Scientist: The target is a (2Fe-2S) ferredoxin domain-containing protein from Candidatus Lokiarchaeota, possibly just one domain of it, and the binder is a nanobody.

Target: MAKIDLKICCGMNCLAHGGQELLDLVEDNPKYESFIDLTCVECQNTCGERGYNSPVVVINNQVYSNMTAQHLMKLLDKLINDLVAK

Starting binder: QVQLVESGGGLVQPRGSLRLSCAASGFIDSIRFISWYRQAPGKEREMVSTIILKEDISNYSDSVKGRFTISRDNAKNTVYLHMNSLKPEDTAVYYCNARLRGGYPWGQGTQVTVSS

Folding the sequences together gives this model.
């Protein structure tokens, strides 16, 4: 069964500027458990010094900067609905 | 239900070395990452280093890069902070902290003092 590939930048700037909240949102919500393949990745300097672009996530190879919990939930819910509709 | 115990602090001379230990017990399988923080007198607690256990990724603050190394011993459920080239500015209480589902437990801290 295909899963949504979610990579969250776990560099120190991203974790400090909202990345930890994104990890909590995905790991603490049972509805995502069977649909999301979550990994932490090193900062590749896309978040900028002092976290200007933080937090950064990659979803199915698409990069998102300044991600919020609300935006991530909406996006993941849409992607899950698309998978289930097949 | 996760307990963290720091040890290995002490008094050292400048340019000296120490190894801090963070021993984890309890429901440790849920730990996502372990971080070292430090707090010097009159300053706010700051993150020093983090190890992300599943992916085996290590991160460091700019103030300690090249001098500190974080590592782990899975058989002992222990994370280490290897501190080299110590400076008086590294004087602080060092804390370990774990990220797990539903919580962020802290240890009690271990004092590191680098003489001037």
């Amino acid at each position: 069964m295909a899963k949504i590939d979610l990579k969250i930048c776990c560099g120190m700037n991203c974790l400090a500027h909202g990345g930890q909240e994104l990890l909590d949102l995905v790991e603490d919500n049972p509805k995502y458990e069977s649909f999301i393949d979550l990994t932490c990745v090193e900062c590749q300097n896309t978040c900028g010094e002092r976290g200007y672009n933080s937090p950064v996530v990659v979803i199915n190879n698409q990069v998102y900067s300044n991600m919020t919990a609300q935006h991530l939930m909406k996006l993941l819910d849409k992607l899950i609905n698309d998978l289930v509709a097949k | 239900q996760v307990q963290l115990v720091e040890s290995g602090g002490g008094l050292v001379q400048p340019r000296g070395s120490l190894r801090l230990s963070c021993a984890a017990s309890g429901f440790i399988d849920s730990i996502r990452f372990i971080s070292w923080y430090r707090q010097a007198p009159g300053k706010e607690r700051e993150m020093v280093s983090t190890i992300i256990l599943k992916e085996d990724i290590s991160n460091y603050s700019d103030s300690v890069k090249g001098r500190f190394t974080i590592s782990r011993d899975n058989a002992k459920n222990t994370v280490y902070l290897h501190m080299n080239s110590l400076k008086p500015e590294d004087t602080a209480v060092y804390y370990c902290n774990a990220r797990l589902r539903g919580g962020y437990p802290w240890g009690q801290g271990t004092q590191v003092t680098v003489s001037s």

What is the site like?

Colleague: The target offers a largely nonpolar patch around C10, M12 and L15, a strand from L38 to V41 followed by E42, and a helical face with Q20 and the acidic D24, E27 and D28. The nanobody, numbered sequentially, meets the strand with CDR2 and the acids with CDR1 and CDR3. Every structure and binding effect here is computed, not observed.

Scientist: With I57V and R101Q, would the starting binder hold the target more firmly?

Colleague: No, less firmly, by prediction. Binder I57 in CDR2 lies against target V41 and E42, and R101 in CDR3 forms a salt bridge with D28. The edits remove a methyl group and a positive charge, and no reliable pose emerges. The start remains our working design.

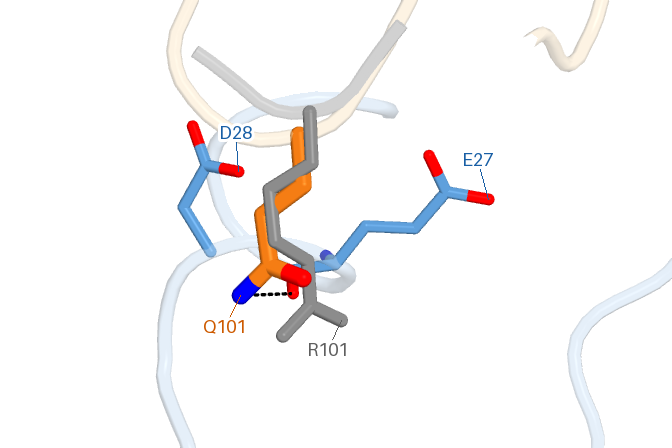
R101Q near target E27 and D28, with the old side chain gray, the new one orange and target residues blue. These views use one predicted model apiece and draw its polar contacts as dashes; only those that persist from model to model count as bonds in the text.

Scientist: Would a variant with F33I and Y104H outcompete the working design?

Colleague: Yes, it is predicted to. In CDR1, F33 rests on target L15 and Q20, whereas isoleucine only grazes L15 and L23. In CDR3, histidine keeps the tyrosine's hydrogen bond to target D24 but leaves Q20. Smaller side chains may let the binder settle closer, since its T50, N59 and R99 gain contacts with L15, G11 and Q20 respectively. Both edits carry forward.

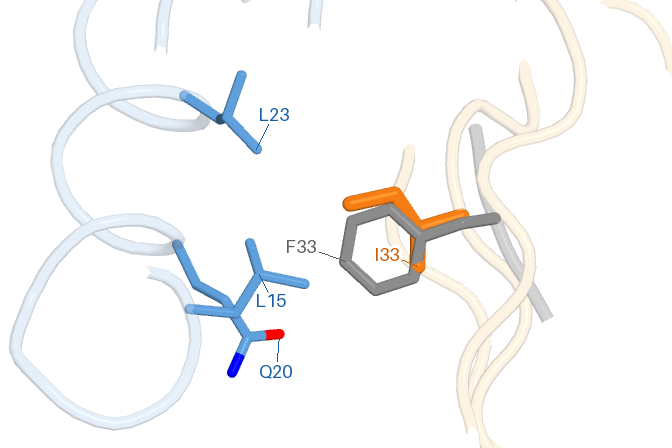
F33I with target L15, Q20 and L23.

Scientist: Does a variant with R32K and I52N bind more tightly?

Colleague: No, about as tightly, though in a different modelled pose. In CDR1, lysine still touches target E27 but lacks the arginine's salt bridge and its contacts with L23 and L38. In CDR2, asparagine trades packing on target C10 and C40 for a hydrogen bond to the L38 backbone, which may compensate. Neither edit is kept.

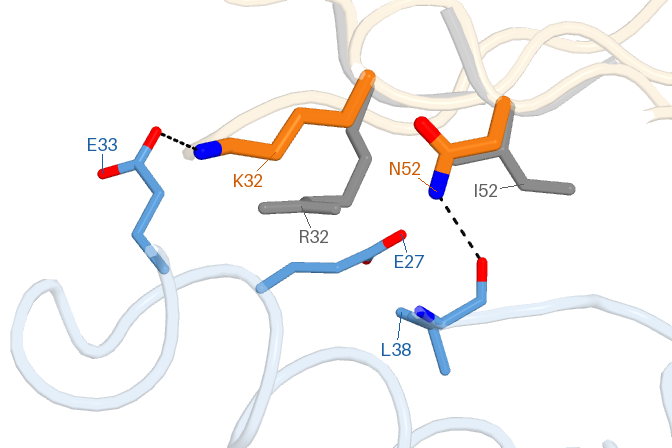
R32K and I52N with target E27, E33 and L38, the old binder overlaid on the new pose.

Scientist: Are R101K and H104N likely to hurt the interaction?

Colleague: Yes, they are predicted to. Binder R101 hydrogen-bonds to the backbone of target E27, while lysine only brushes E27 and D28. Asparagine at 104 loses the bond to D24. Both are shorter than what they replace, perhaps too short to hold the acidic helix.

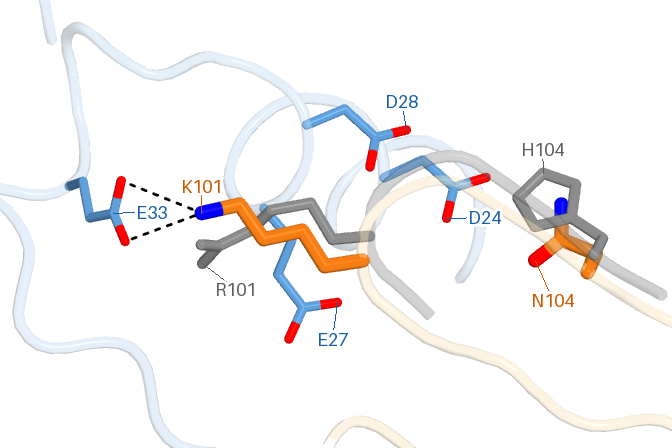
R101K and H104N with target D24, E27, D28 and E33.

Scientist: I'm deciding whether to order a variant with R32L and I52L. How does it compare with the working design?

Colleague: It binds much worse, in the prediction, with no dependable pose. Leucine cannot reproduce the salt bridge from binder R32 to target E27, and at 52 it moves the branch point of a side chain resting on C10 and C40. Either could matter.

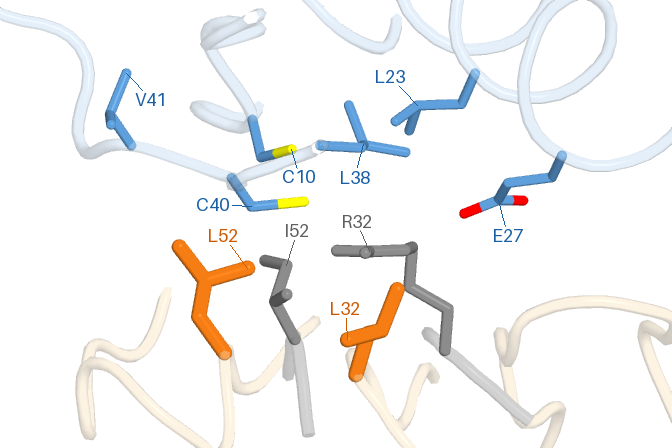
R32L and I52L with target C10, L23, E27, L38, C40 and V41.

Scientist: With E55K and H104F, is binding tighter or looser?

Colleague: Far looser, as modelled, and the binder finds no convincing placement. Its E55, in CDR2, lies against target T39 and C40 and hydrogen-bonds to the C40 backbone. Lysine reverses that charge, while phenylalanine cannot make the bond from H104 to target D24.

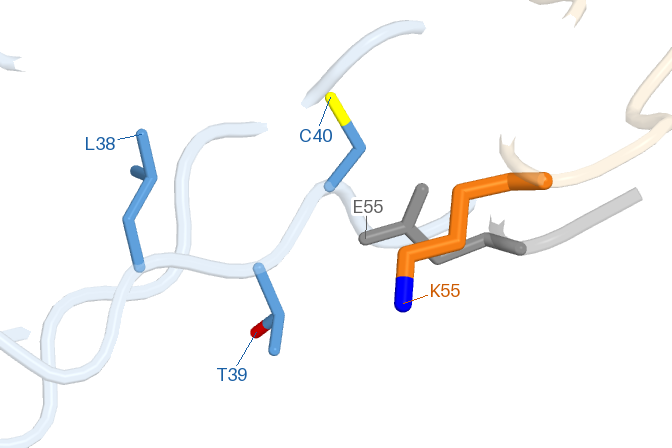
E55K with target L38, T39 and C40.

Scientist: Would I57P and L100I give a firmer hold?

Colleague: No, a weaker one is expected. Binder I57 spans target C40, V41 and E42, but proline reaches only E42, and nearby E55 loses its backbone bond. Proline's rigid ring may distort CDR2. Position 100 in CDR3 merely shifts from skimming target D28 to skimming E27.

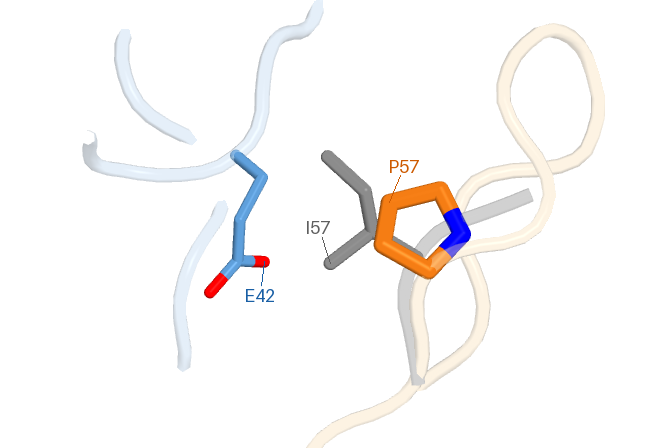
I57P with target E42, the old binder overlaid on the new pose.

Scientist: Would a variant with I57V and R101K outcompete the working design?

Colleague: No, it is predicted to lose. Valine keeps only target E42, and binder E55 again loses its bond to C40. Lysine exchanges the E27 backbone bond for a salt bridge with target E33, which apparently does not make up for the losses.

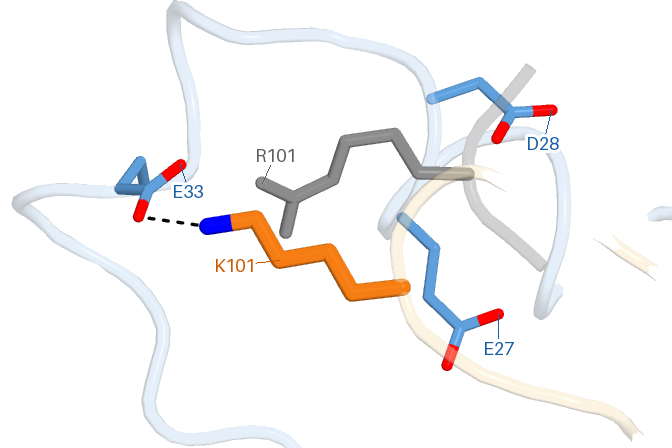
R101K with target E27, D28 and E33.

Scientist: Do E55M and H104R tighten binding?

Colleague: No, they loosen it in the model. Arginine forms salt bridges with target D24, E27 and D28, a good charge match. But methionine leaves T39 and C40 for V41, and binder N59 loses its bond to the C10 backbone. Extra salt bridges may not repay lost backbone bonds.

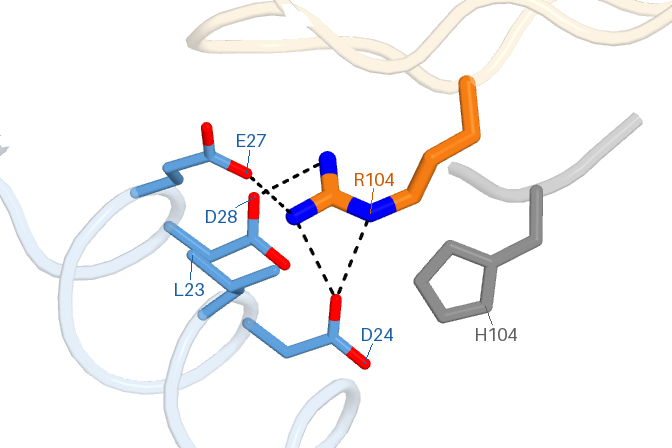
H104R with target L23, D24, E27 and D28.

Scientist: Are I33M and N59Y likely to hurt?

Colleague: Yes, badly, according to the prediction, which yields no trustworthy pose. Binder N59 in CDR2 bonds to the target C10 backbone and nestles against G11 and M12, where a tyrosine ring may not fit. Methionine also puts a longer, more flexible chain near target L15.

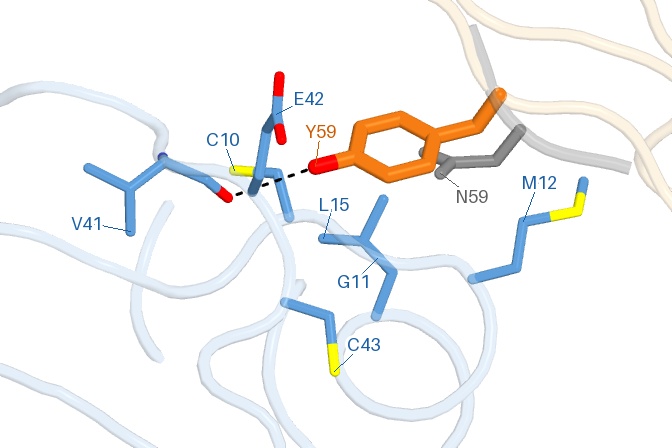
N59Y with target C10, G11, M12, L15 and residues V41 to C43.

Scientist: Would a variant with I52V and L100A be a step up or down from the working design?

Colleague: A step up; predicted binding improves. Valine keeps target C40 and releases C10, and alanine gives up a marginal touch on D28. Binder I33 now sits properly on L15, although R99 loses a hydrogen bond to Q20. Trimming may ease the fit, but the contacts give no clear explanation. Both edits join the working design.

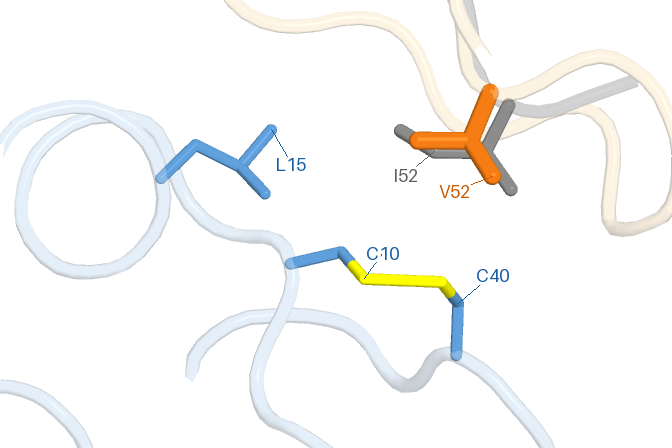
I52V with target C10, L15 and C40.

Scientist: With I33F and K54R, is the grip on the target tighter or looser?

Colleague: Much looser, by prediction. Phenylalanine adds target Q20 and L23 to its L15 contact, and arginine in CDR2 turns a glancing touch on L38 into a backbone hydrogen bond. Yet binder T50 comes off L15 and H104 stops packing on D24. The ring may prop the surfaces apart, so more contacts at the edited positions need not help.

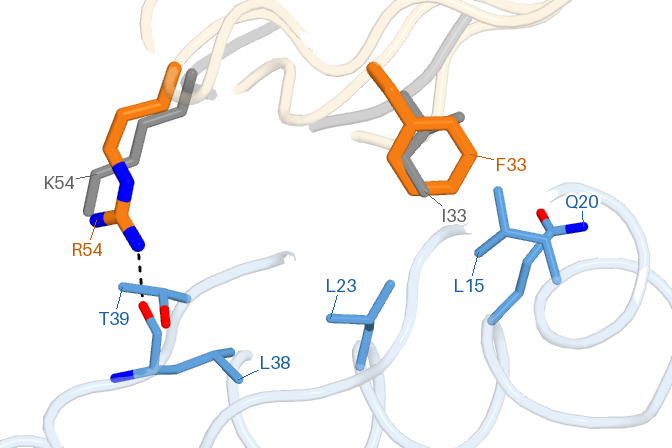
I33F and K54R with target L15, Q20, L23, L38 and T39.

Scientist: With T50I and I57Y, would the binder hold more firmly?

Colleague: No, less firmly, as computed. Both CDR2 residues gain contacts: isoleucine adds target M12 to L15, and tyrosine bonds to the backbones of C10 and V41. However, binder N59 loses its own C10 bond and I33 leaves L15. The larger residues seem to displace their neighbours.

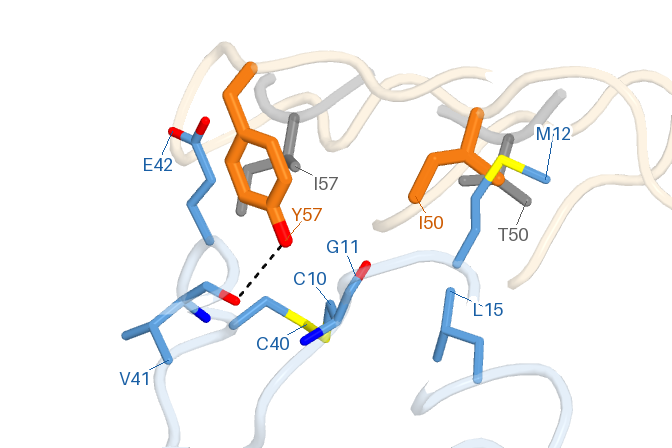
T50I and I57Y with target C10, G11, M12, L15, C40, V41 and E42.

Scientist: Would a variant with I33L and H104Y outcompete the working design?

Colleague: No, it is predicted to lose heavily. Leucine still meets target L15, and tyrosine still bonds to D24, though without histidine's packing there. Binder T50 loses L15, and R99 shifts from Q20 toward L23. These modest changes don't fully explain so large a drop.

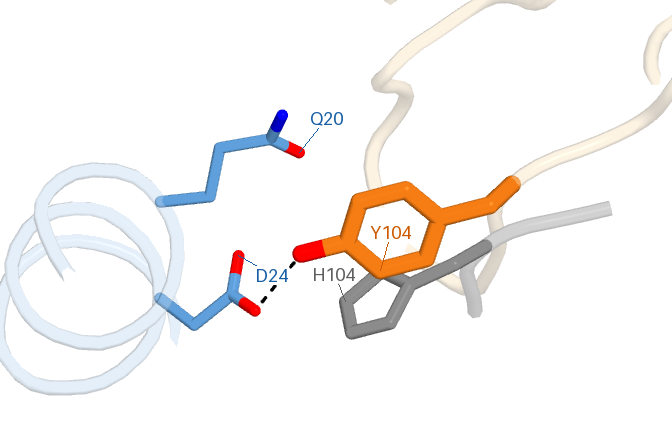
H104Y with target Q20 and D24.

Scientist: Do E55L and N59T give tighter binding?

Colleague: No, far weaker binding is predicted, without a credible pose. These edits alter two CDR2 residues that bond to target backbone, at C40 and C10. Leucine has no polar side-chain atoms, and threonine may be too short to stand in for asparagine.

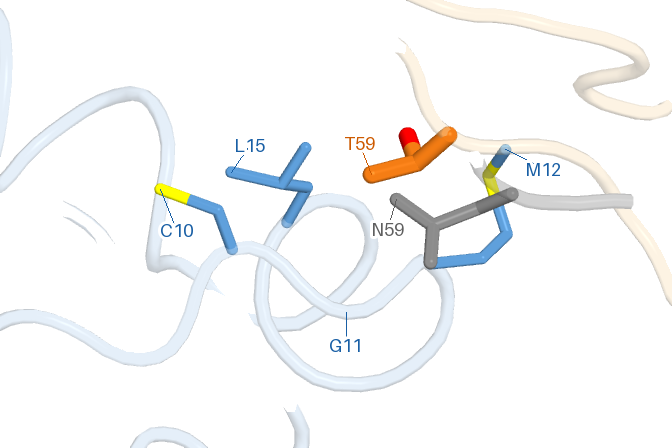
N59T with target C10, G11, M12 and L15.

Scientist: Are I57N and G102K likely to hurt?

Colleague: Yes, severely, in the model. Polar asparagine keeps target E42 but loses C40 and V41, which presumably prefer a hydrocarbon partner. Lysine in CDR3 only skims target D28, as glycine does, so its charge finds no salt bridge.

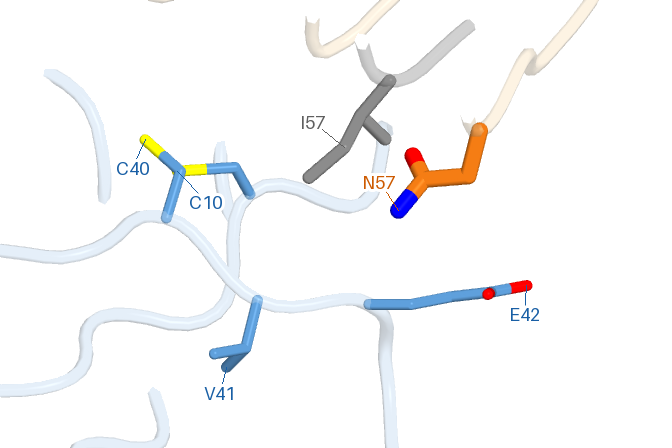
I57N with target C10, C40, V41 and E42.

Scientist: Suppose I order a variant with I33M and I57V. How would it fare against the working design?

Colleague: Much worse, by prediction. Methionine retains target L15, while valine again falls short of C40 and V41. That suggests isoleucine's extra carbon matters at 57, though methionine may share the blame.

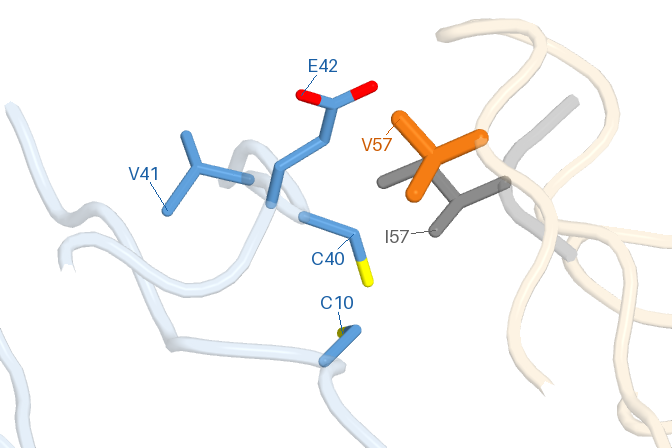
I57V with target C10, C40, V41 and E42.

Scientist: With K54F and E55I, is binding tighter or looser?

Colleague: Far looser, the prediction says, and no pose is reliable. Binder K54 hardly reaches target L38, but E55 lies along T39 and C40. Two hydrophobic replacements may upset this stretch of CDR2 and its bond to the strand.

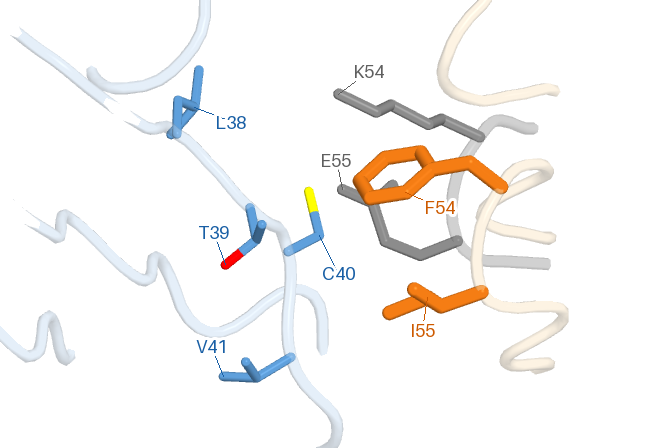
K54F and E55I with target L38, T39, C40 and V41.

Scientist: Would S58I and G103S give a firmer hold?

Colleague: Yes, a firmer one is predicted. Neither 58 in CDR2 nor 103 in CDR3 steadily touches the target, before or after. Elsewhere, framework Y37 gains a hydrogen bond to target Q20, framework M47 reaches L15, and the G102 backbone bonds to D28, while R32 loses packing on E27. The edits may act indirectly through loop shape. Both are kept.

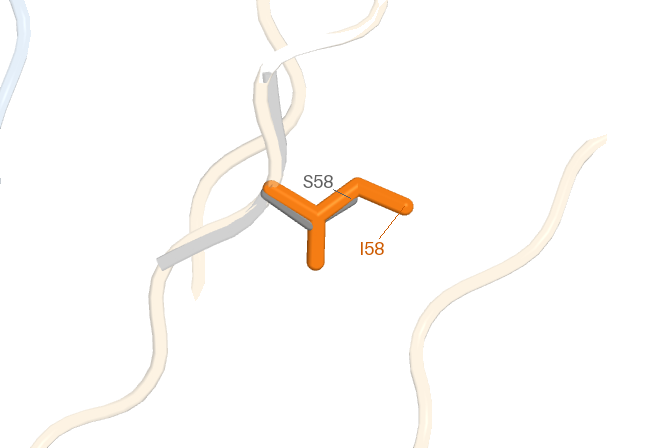
S58I, with no target residue near enough to draw.

Scientist: Which design comes out best overall?

Colleague: That one, carrying F33I, I52V, S58I, L100A, G103S and Y104H. It is predicted to bind far better than the start, with moderate confidence in the interface.

Final binder: QVQLVESGGGLVQPRGSLRLSCAASGFIDSIRIISWYRQAPGKEREMVSTIVLKEDIINYSDSVKGRFTISRDNAKNTVYLHMNSLKPEDTAVYYCNARARGSHPWGQGTQVTVSS

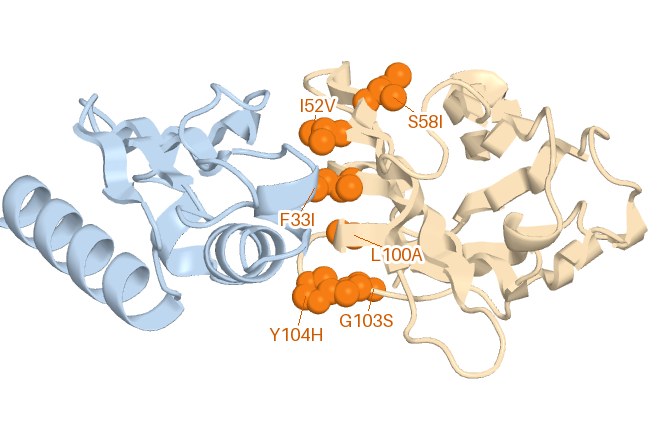
The final complex, target pale blue and binder pale orange, with side chains that differ from the start as orange spheres.

Scientist: What does this target want from a binder?

Colleague: The predictions favor a CDR2 fitted to the target's strand and the loop around C10. That means E55 and N59 bonding to the C40 and C10 backbones, isoleucine at 57 covering C40 through E42, and a compact valine at 52. Binder I33, M47 and T50 share target L15, while Y37 bonds to Q20. The acidic helix suits positive or hydrogen-bonding partners: R32 for E27, R99 for D24, and H104 against D24 and D28.

They disfavor replacing E55, I57 or N59, putting phenylalanine, methionine or leucine at 33, and adding bulk or salt bridges at the expense of existing backbone bonds. Because the edits all come in pairs, these preferences for individual positions remain inferences.